# Substitutions at the interface of a nanobody and an acyl carrier protein

A phenylalanine projects from a helix of the target, an acyl carrier protein from Bacteroidota, amid aliphatic side chains bordered by acidic ones. The binder modelled against this site is a nanobody (VHH).

Target sequence: MERDELLEMAREEIFDKMHEFNYINNIEVIDDVREDSNLSSDLAMDIFDLLEVLMGIEEKMDIRIPDDVFGDKSVDELTVGIFVDMLYDWFKSK

Starting nanobody: QVQLVETGGGLVQAGGSLRLSCAASGRTDDIRVMAWFRQAPGTEREFVALIIIGNATEYADSVKGRFVISRDNDKNMAYLQMNSLKSEDTAIYYCGAAQHVSSRRAGDTSAWDYWGQGTQVTVSS

Predicted structure:
């Protein structure tokens, strides 16, 4: 799996979650989910939303991602890019 | 099949402390969220605290600053440190577990997959 493939999968899972959340914010295009988007302050995600995105990726790849993959980082310390980098680093280490 | 077993309940004076433990056993590899609920006589079981694997926590407003949830992932244990106990904290405390619970449903008992049998906490004045 290449980083770009993981990035697009993550963007799709996050976009699908935002689609359920609130149409008033007019988030209708996946391009609104950028690598520099902060999961908390830009995308209004909490830890439950993060776990849902992780579970979506697990389902698509038929894998189990370790619960400690993000170490001590909170959701407000993760951008889409950091999220993908940390997952990608874990995939490479398998 | 996941089994949850609570320990650590008992009688304590108001202002005192207790520490509850919840041990998970069986097919625990898909459990990602553990929680404590409580139920006083004549009431519905109410949310107290949860911990997500990855150390994120949430608390009911009535216990914030007094109770601390923690866990040991290697042992599939969750703990509830209860400080500054009040008579209104008297209840049966239940451990719950789930693969996933949305934030909107965390207080909904039907959203949790597994429950323990409970442990009695009694706070005397």
């Amino acid at each position: 799996m290449e980083r770009d493939e993981l990035l697009e999968m993550a963007r799709e899972e996050i976009f699908d979650k935002m689609h359920e959340f609130n149409y008033i914010n007019n988030i209708e295009v996946i391009d609104d989910v950028r690598e520099d988007s902060n999961l908390s302050s830009d995308l209004a995600m909490d830890i439950f939303d993060l776990l849902e995105v992780l579970m979506g990726i697990e389902e698509k790849m038929d894998i189990r991602i370790p619960d400690d993959v993000f170490g001590d980082k909170s959701v407000d310390e993760l951008t889409v890019g950091i999220f993908v980098d940390m997952l990608y680093d874990w995939f490479k280490s398998k | 099949q996941v089994q949850l077993v609570e320990t650590g309940g008992g009688l304590v004076q108001a202002g005192g402390s207790l520490r509850l433990s919840c041990a998970a056993s069986g097919r625990t590899d898909d459990i990602r969220v553990m929680a404590w609920f409580r139920q006083a006589p004549g009431t519905e079981r109410e949310f107290v605290a949860l911990i997500i694997i990855g150390n994120a926590t949430e608390y009911a407003d009535s216990v914030k600053g007094r109770f601390v949830i923690s866990r040991d992932n290697d042992k599939n244990m969750a703990y509830l440190q209860m400080n500054s106990l009040k008579s209104e904290d008297t209840a049966i405390y239940y451990c719950g577990a789930a693969q996933h619970v949305s934030s909107r449903r965390a207080g909904d008992t039907s959203a949790w997959d597994y429950w323990g049998q409970g442990t009695q906490v009694t706070v005397s004045s």

Numbering runs sequentially along each chain and follows no antibody scheme. All structures and binding effects here are computed estimates that await confirmation by experiment.

At the start, the binder's CDR2 loop lies against target Ile47, Phe48, Leu51 and Asp67, while CDR3 meets target Phe48, Leu51, Glu52 and Met55. CDR1 reaches a charged edge formed by target Glu58, Arg64 and Asp67. Each variant is built on, and compared with, the best design so far, called the current lead.

## The surface around target Phe48

The first variant has leucine in place of binder Ile52, which rests against target Ile47, Phe48 and Leu51. Judged against the current lead, its predicted hold on the target is far looser. No reliable bound arrangement emerges. Both side chains are equally large and nonpolar, so branching probably matters here.

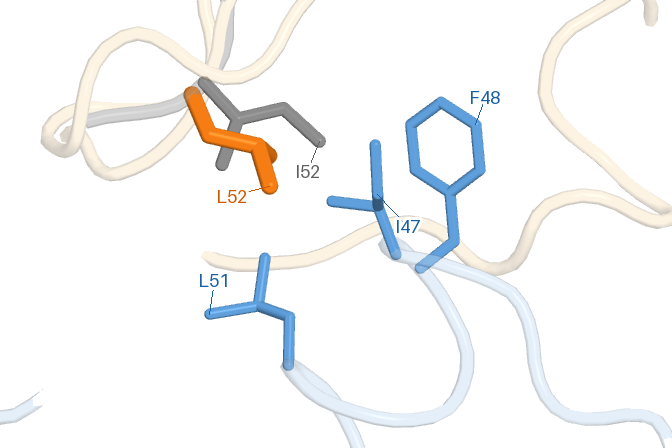
Leucine (orange) in place of binder Ile52 (gray), with target Ile47, Phe48 and Leu51 in blue. Dashes in these pictures mark polar contacts in a single prediction; some don't hold up in repeat predictions, and the text doesn't count them.

In CDR3, isoleucine in place of Val101 is paired with aspartate in place of Ser103. The valine grazes target Phe48, and the serine lies against it. The pair is predicted to harm binding, and its contacts are uncertain. An added carboxylate may suit this acidic surface poorly, although the substitutions cannot be separated.

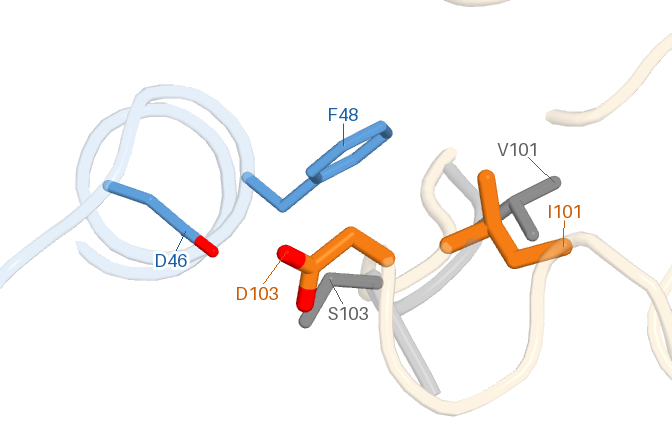
Aspartate in place of binder Ser103 and isoleucine in place of Val101, with target Asp46 and Phe48.

## CDR1 and the charged edge

Glutamate in place of binder Asp29, which makes a backbone hydrogen bond to target Arg64, comes with tyrosine in place of binder Ser103, beside target Phe48. Predicted binding goes down. The complex is too poorly defined to show why, though a bulky ring may not fit where serine sits.

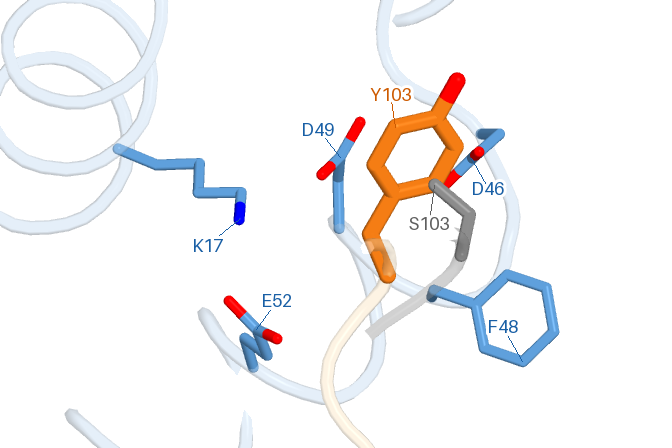
Tyrosine in place of binder Ser103, with target Lys17, Asp46, Phe48, Asp49 and Glu52.

Phenylalanine in place of binder Asp30 alters a residue with no consistent target contact. For this variant, computed affinity declines. It has no dependable placement on the target, and contacts do not explain the loss.

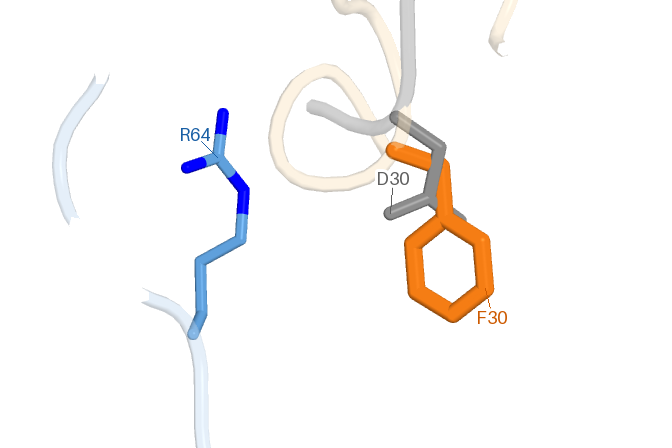
Phenylalanine in place of binder Asp30, with target Arg64.

Leucine in place of binder Arg32 is combined with valine in place of Ser103. The arginine forms salt bridges with target Glu58 and Asp67, hydrogen-bonds to the backbone of target Ile65, and lies against target Arg64 despite their like charges. The serine touches target Phe48. This variant is expected to bind much worse, and it finds no clear position. Losing the salt bridges is a plausible cause, though the valine may contribute.

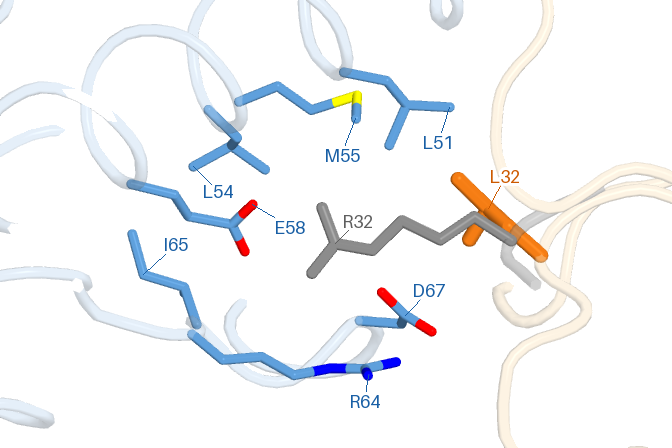
Leucine in place of binder Arg32, with target residues including Glu58, Arg64, Ile65 and Asp67.

## CDR2 between the target's helix and loop

Leucine in place of binder Ile53 changes a side chain that contacts target Asp67. The modelled hold is firmer than that of the current lead, and this variant takes over. Leu53 keeps that contact and also reaches target Ile47, Leu50, Leu51 and Leu54, while binder Glu58 settles against target Phe48. Branching farther from the backbone probably lets leucine reach the helix's nonpolar face.

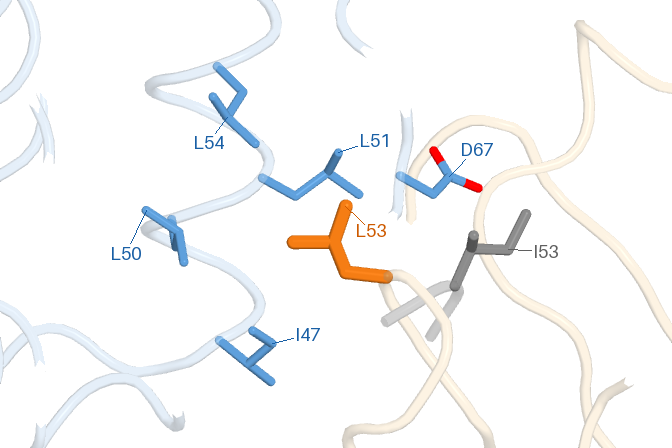
Leucine in place of binder Ile53, with target Ile47, Leu50, Leu51, Leu54 and Asp67.

Proline in place of binder Gly54 replaces a residue that only brushes target Asp67. The substitution is predicted to be very harmful to binding, and no trustworthy complex results. Proline's ring restricts the backbone and may distort the loop that presents binder Leu53.

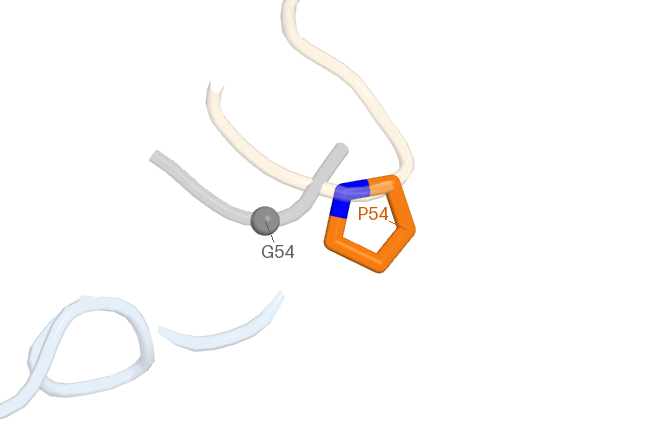
Proline in place of binder Gly54, superimposed on the earlier design's pose, with no target residue near enough to draw.

Histidine in place of binder Glu58 changes the side chain now resting on target Phe48. Computed binding goes down sharply. With the new geometry unresolved, contacts cannot say whether shape or charge is responsible.

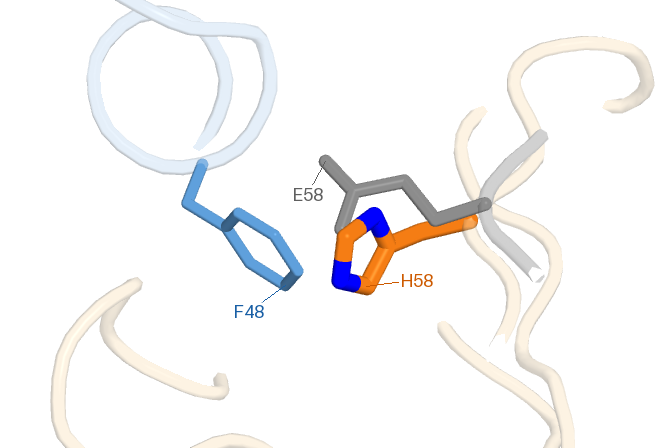
Histidine in place of binder Glu58, with target Phe48.

Alanine in place of binder Gly54 adds a methyl group where glycine skims target Asp67. Predicted affinity improves, and the current lead now carries Leu53 and Ala54. The alanine contacts target Asp68, while binder Leu53 loses touch with target Leu50. A methyl group plausibly adds packing without the severe backbone restriction of proline.

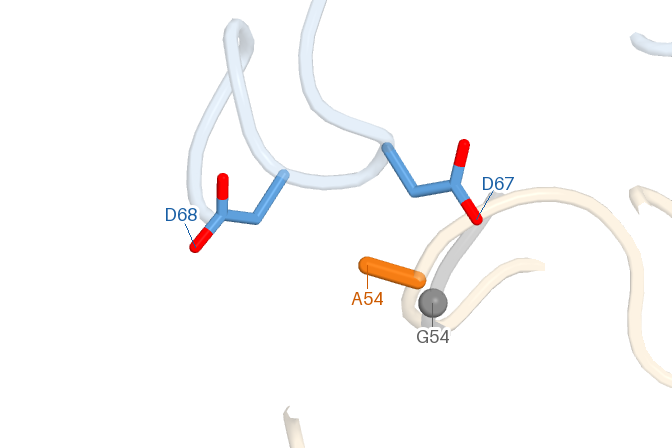
Alanine in place of binder Gly54, with target Asp67 and Asp68.

Proline in place of binder Asn55 accompanies aspartate in place of His100. The asparagine lightly touches target Gly71 and Asp72, and the histidine rests on target Met55. This variant is expected to bind far worse. Its placement is uncertain, and a constrained CDR2, a new negative charge near target Glu52, or both could be responsible.

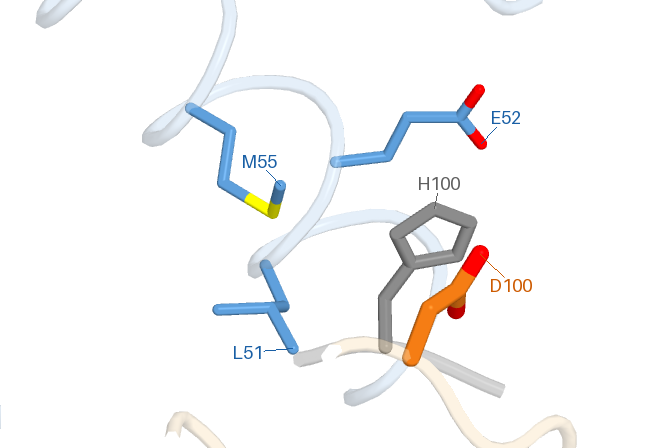
Aspartate in place of binder His100, with target Leu51, Glu52 and Met55.

Asparagine in place of binder Ile52 puts an amide at the position touching target Ile47, Phe48 and Leu51. Relative to the current lead, the predicted hold is much looser, with no well-defined complex. A polar group probably suits this patch poorly. Together with the leucine result, this suggests that both nonpolar character and isoleucine's shape matter.

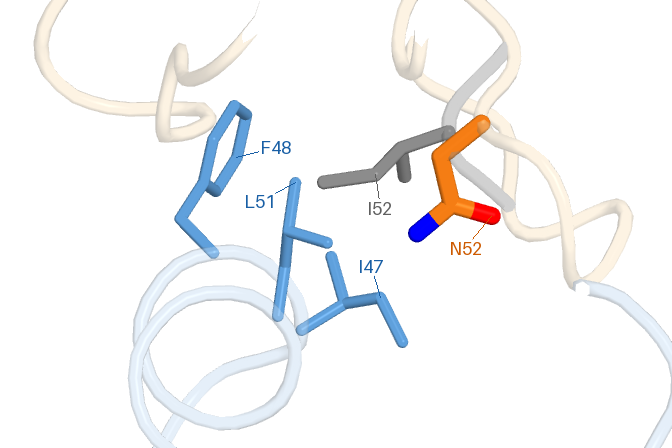
Asparagine in place of binder Ile52, superimposed on the earlier design's pose, with target Ile47, Phe48 and Leu51.

## The helix face and its flanks

Tyrosine in place of binder Ser102 enlarges a residue in marginal contact with target Phe48. The substitution is computed to be inconsequential for binding and is not kept. Tyr102 lies against target Glu52, a contact that apparently offers little net benefit.

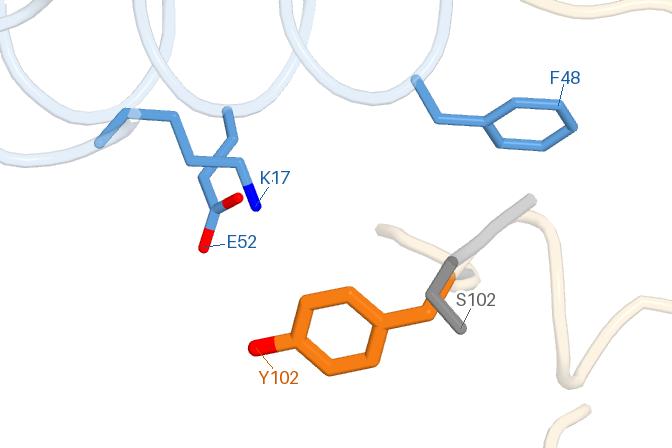
Tyrosine in place of binder Ser102, with target Lys17, Phe48 and Glu52.

Proline in place of binder Arg32 is paired with glycine in place of Ser103. In the current lead, the arginine bridges target Glu58 and Asp67 and contacts target Leu51, Arg64 and Ile65, while the serine meets target Phe48. Predicted binding drops steeply, and the contacts cannot be assigned. Proline cannot form the salt bridges, and either substitution could also change the shape of its loop.

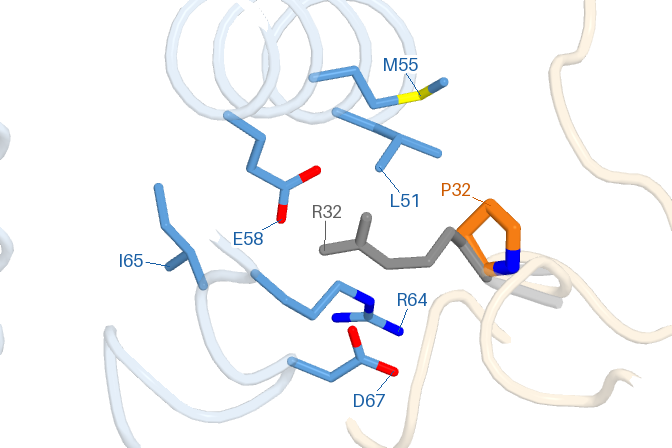
Proline in place of binder Arg32, superimposed on the earlier design's pose, with target residues including Glu58, Arg64 and Asp67.

Tryptophan in place of binder Ala56, which touches target Ile47, comes with valine in place of binder Ser102, which grazes target Phe48. Modelled affinity holds steady, and the current lead is unchanged. Trp56 spreads over target Ile47, Leu50, Phe70 and Val75 and hydrogen-bonds to the backbone of target Lys73, whereas Val102 only skims target Phe48 and Glu52. Binder Asn55 gains packing and a hydrogen bond at target Asp72, and binder Glu58 shifts from target Phe48 to Ile47. The rearrangement may offset whatever the wider interface gains.

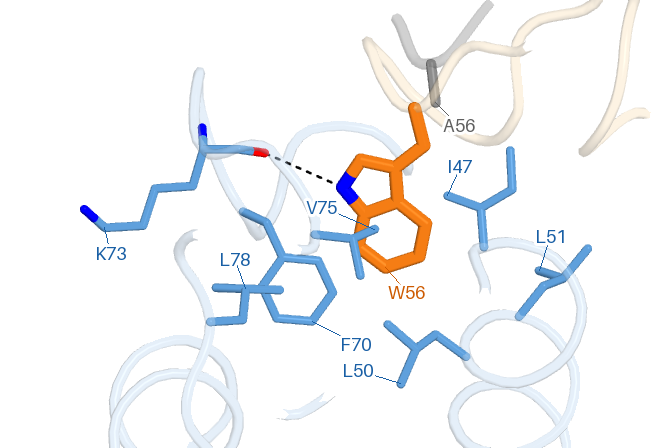
Tryptophan in place of binder Ala56, with target residues including Ile47, Leu50, Phe70, Lys73 and Val75.

Asparagine in place of binder Leu53 replaces a side chain now lying against target Leu51 and Asp67. The variant is expected to bind far worse, and it lacks a reliable bound arrangement. Asparagine branches as leucine does but is polar, so this position appears to need nonpolar character as well as the shape that distinguishes leucine from isoleucine.

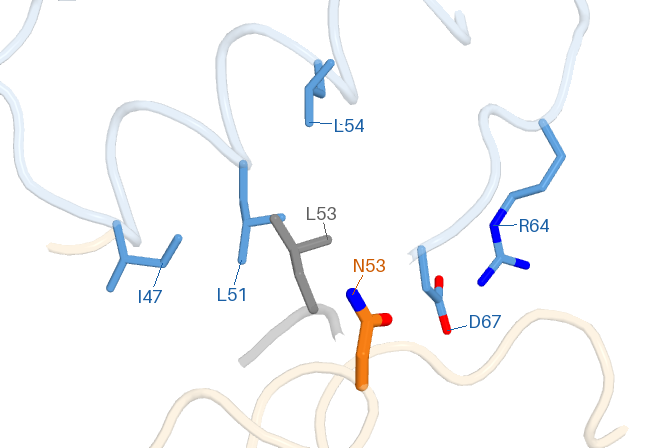
Asparagine in place of binder Leu53, with target Ile47, Leu51, Leu54, Arg64 and Asp67.

Lysine in place of binder Ile31 is combined with histidine in place of Arg32. The isoleucine brushes target Arg64 and Asp67, and the arginine supplies the salt bridges to target Glu58 and Asp67. Against the current lead, the computed hold is far looser.

His32 still touches target Leu51 and hydrogen-bonds to both acids, but the salt bridges and the bond to target Ile65 are gone. Lys31 only grazes target Asp67. Binder Asp29 loses its hydrogen bond to target Arg64, and binder Leu50 leaves target Phe48. Like charges also approach, with binder Arg27 against target Arg64 and binder Asp29 near target Glu58. A shorter, mostly neutral histidine probably cannot stand in for arginine, although the lysine's share is unknown.

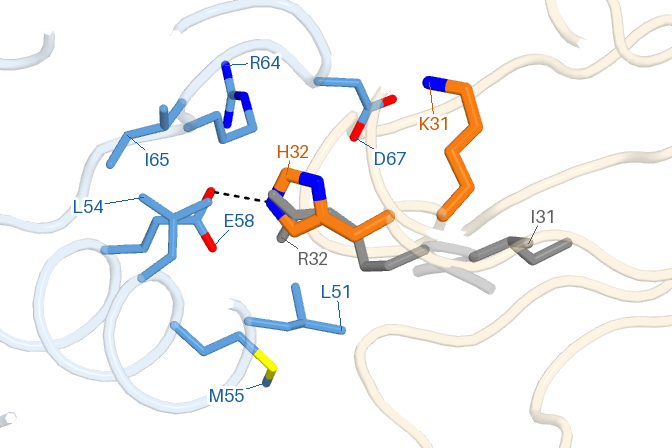
Histidine in place of binder Arg32 and lysine in place of Ile31, with target residues including Leu51, Glu58, Arg64 and Asp67.

Serine in place of binder Arg104, which has no persistent target contact, accompanies valine in place of binder Ala106, which rests on target Phe48. The pair is predicted to benefit binding and joins the current lead. Ser104 likewise makes no steady contact, and Val106 stays against the phenylalanine. Valine may cover the ring more fully, or removing arginine may help indirectly, so neither can be credited alone.

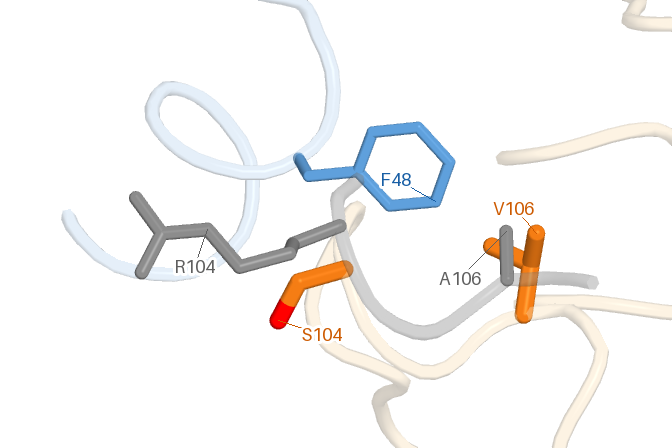
Valine in place of binder Ala106 and serine in place of Arg104, with target Phe48.

## The interface as a whole

The best design carries leucine in place of Ile53, alanine in place of Gly54, serine in place of Arg104 and valine in place of Ala106. It is predicted to bind far better than the starting nanobody, through a confidently modelled interface.

Final nanobody: QVQLVETGGGLVQAGGSLRLSCAASGRTDDIRVMAWFRQAPGTEREFVALIILANATEYADSVKGRFVISRDNDKNMAYLQMNSLKSEDTAIYYCGAAQHVSSSRVGDTSAWDYWGQGTQVTVSS

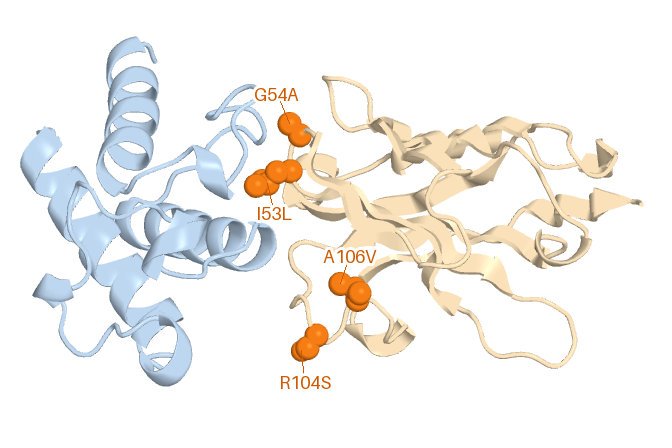
The final complex, with the target in pale blue, the binder in pale orange and side chains that differ from the start as orange spheres.

The predictions favor a close nonpolar fit over target Ile47, Phe48, Leu51 and Leu54, supplied by isoleucine at binder position 52 and leucine at 53, followed by a small alanine at 54. Binder Leu50, Glu58, His100, Ser103 and Val106 complete the surroundings of target Phe48. Of these, only Glu58 is tested alone, and it is strongly preferred to histidine. Val106 is favored in company with Ser104.

At the charged edge, the predictions favor a long, positive arginine at binder position 32, bridging target Glu58 and Asp67, although every replacement comes with a second substitution. In the final model, the binder's framework also engages target Asp67, through a salt bridge from Arg71 and packing from Lys75.

The predictions argue against asparagine at binder position 52 or 53, leucine at 52, proline at 54 and phenylalanine at 30, and more tentatively against aspartate at 100 or 103. Variants with large aromatics at 56 or 102 add contacts without a predicted gain, suggesting that this site rewards fit more than added bulk.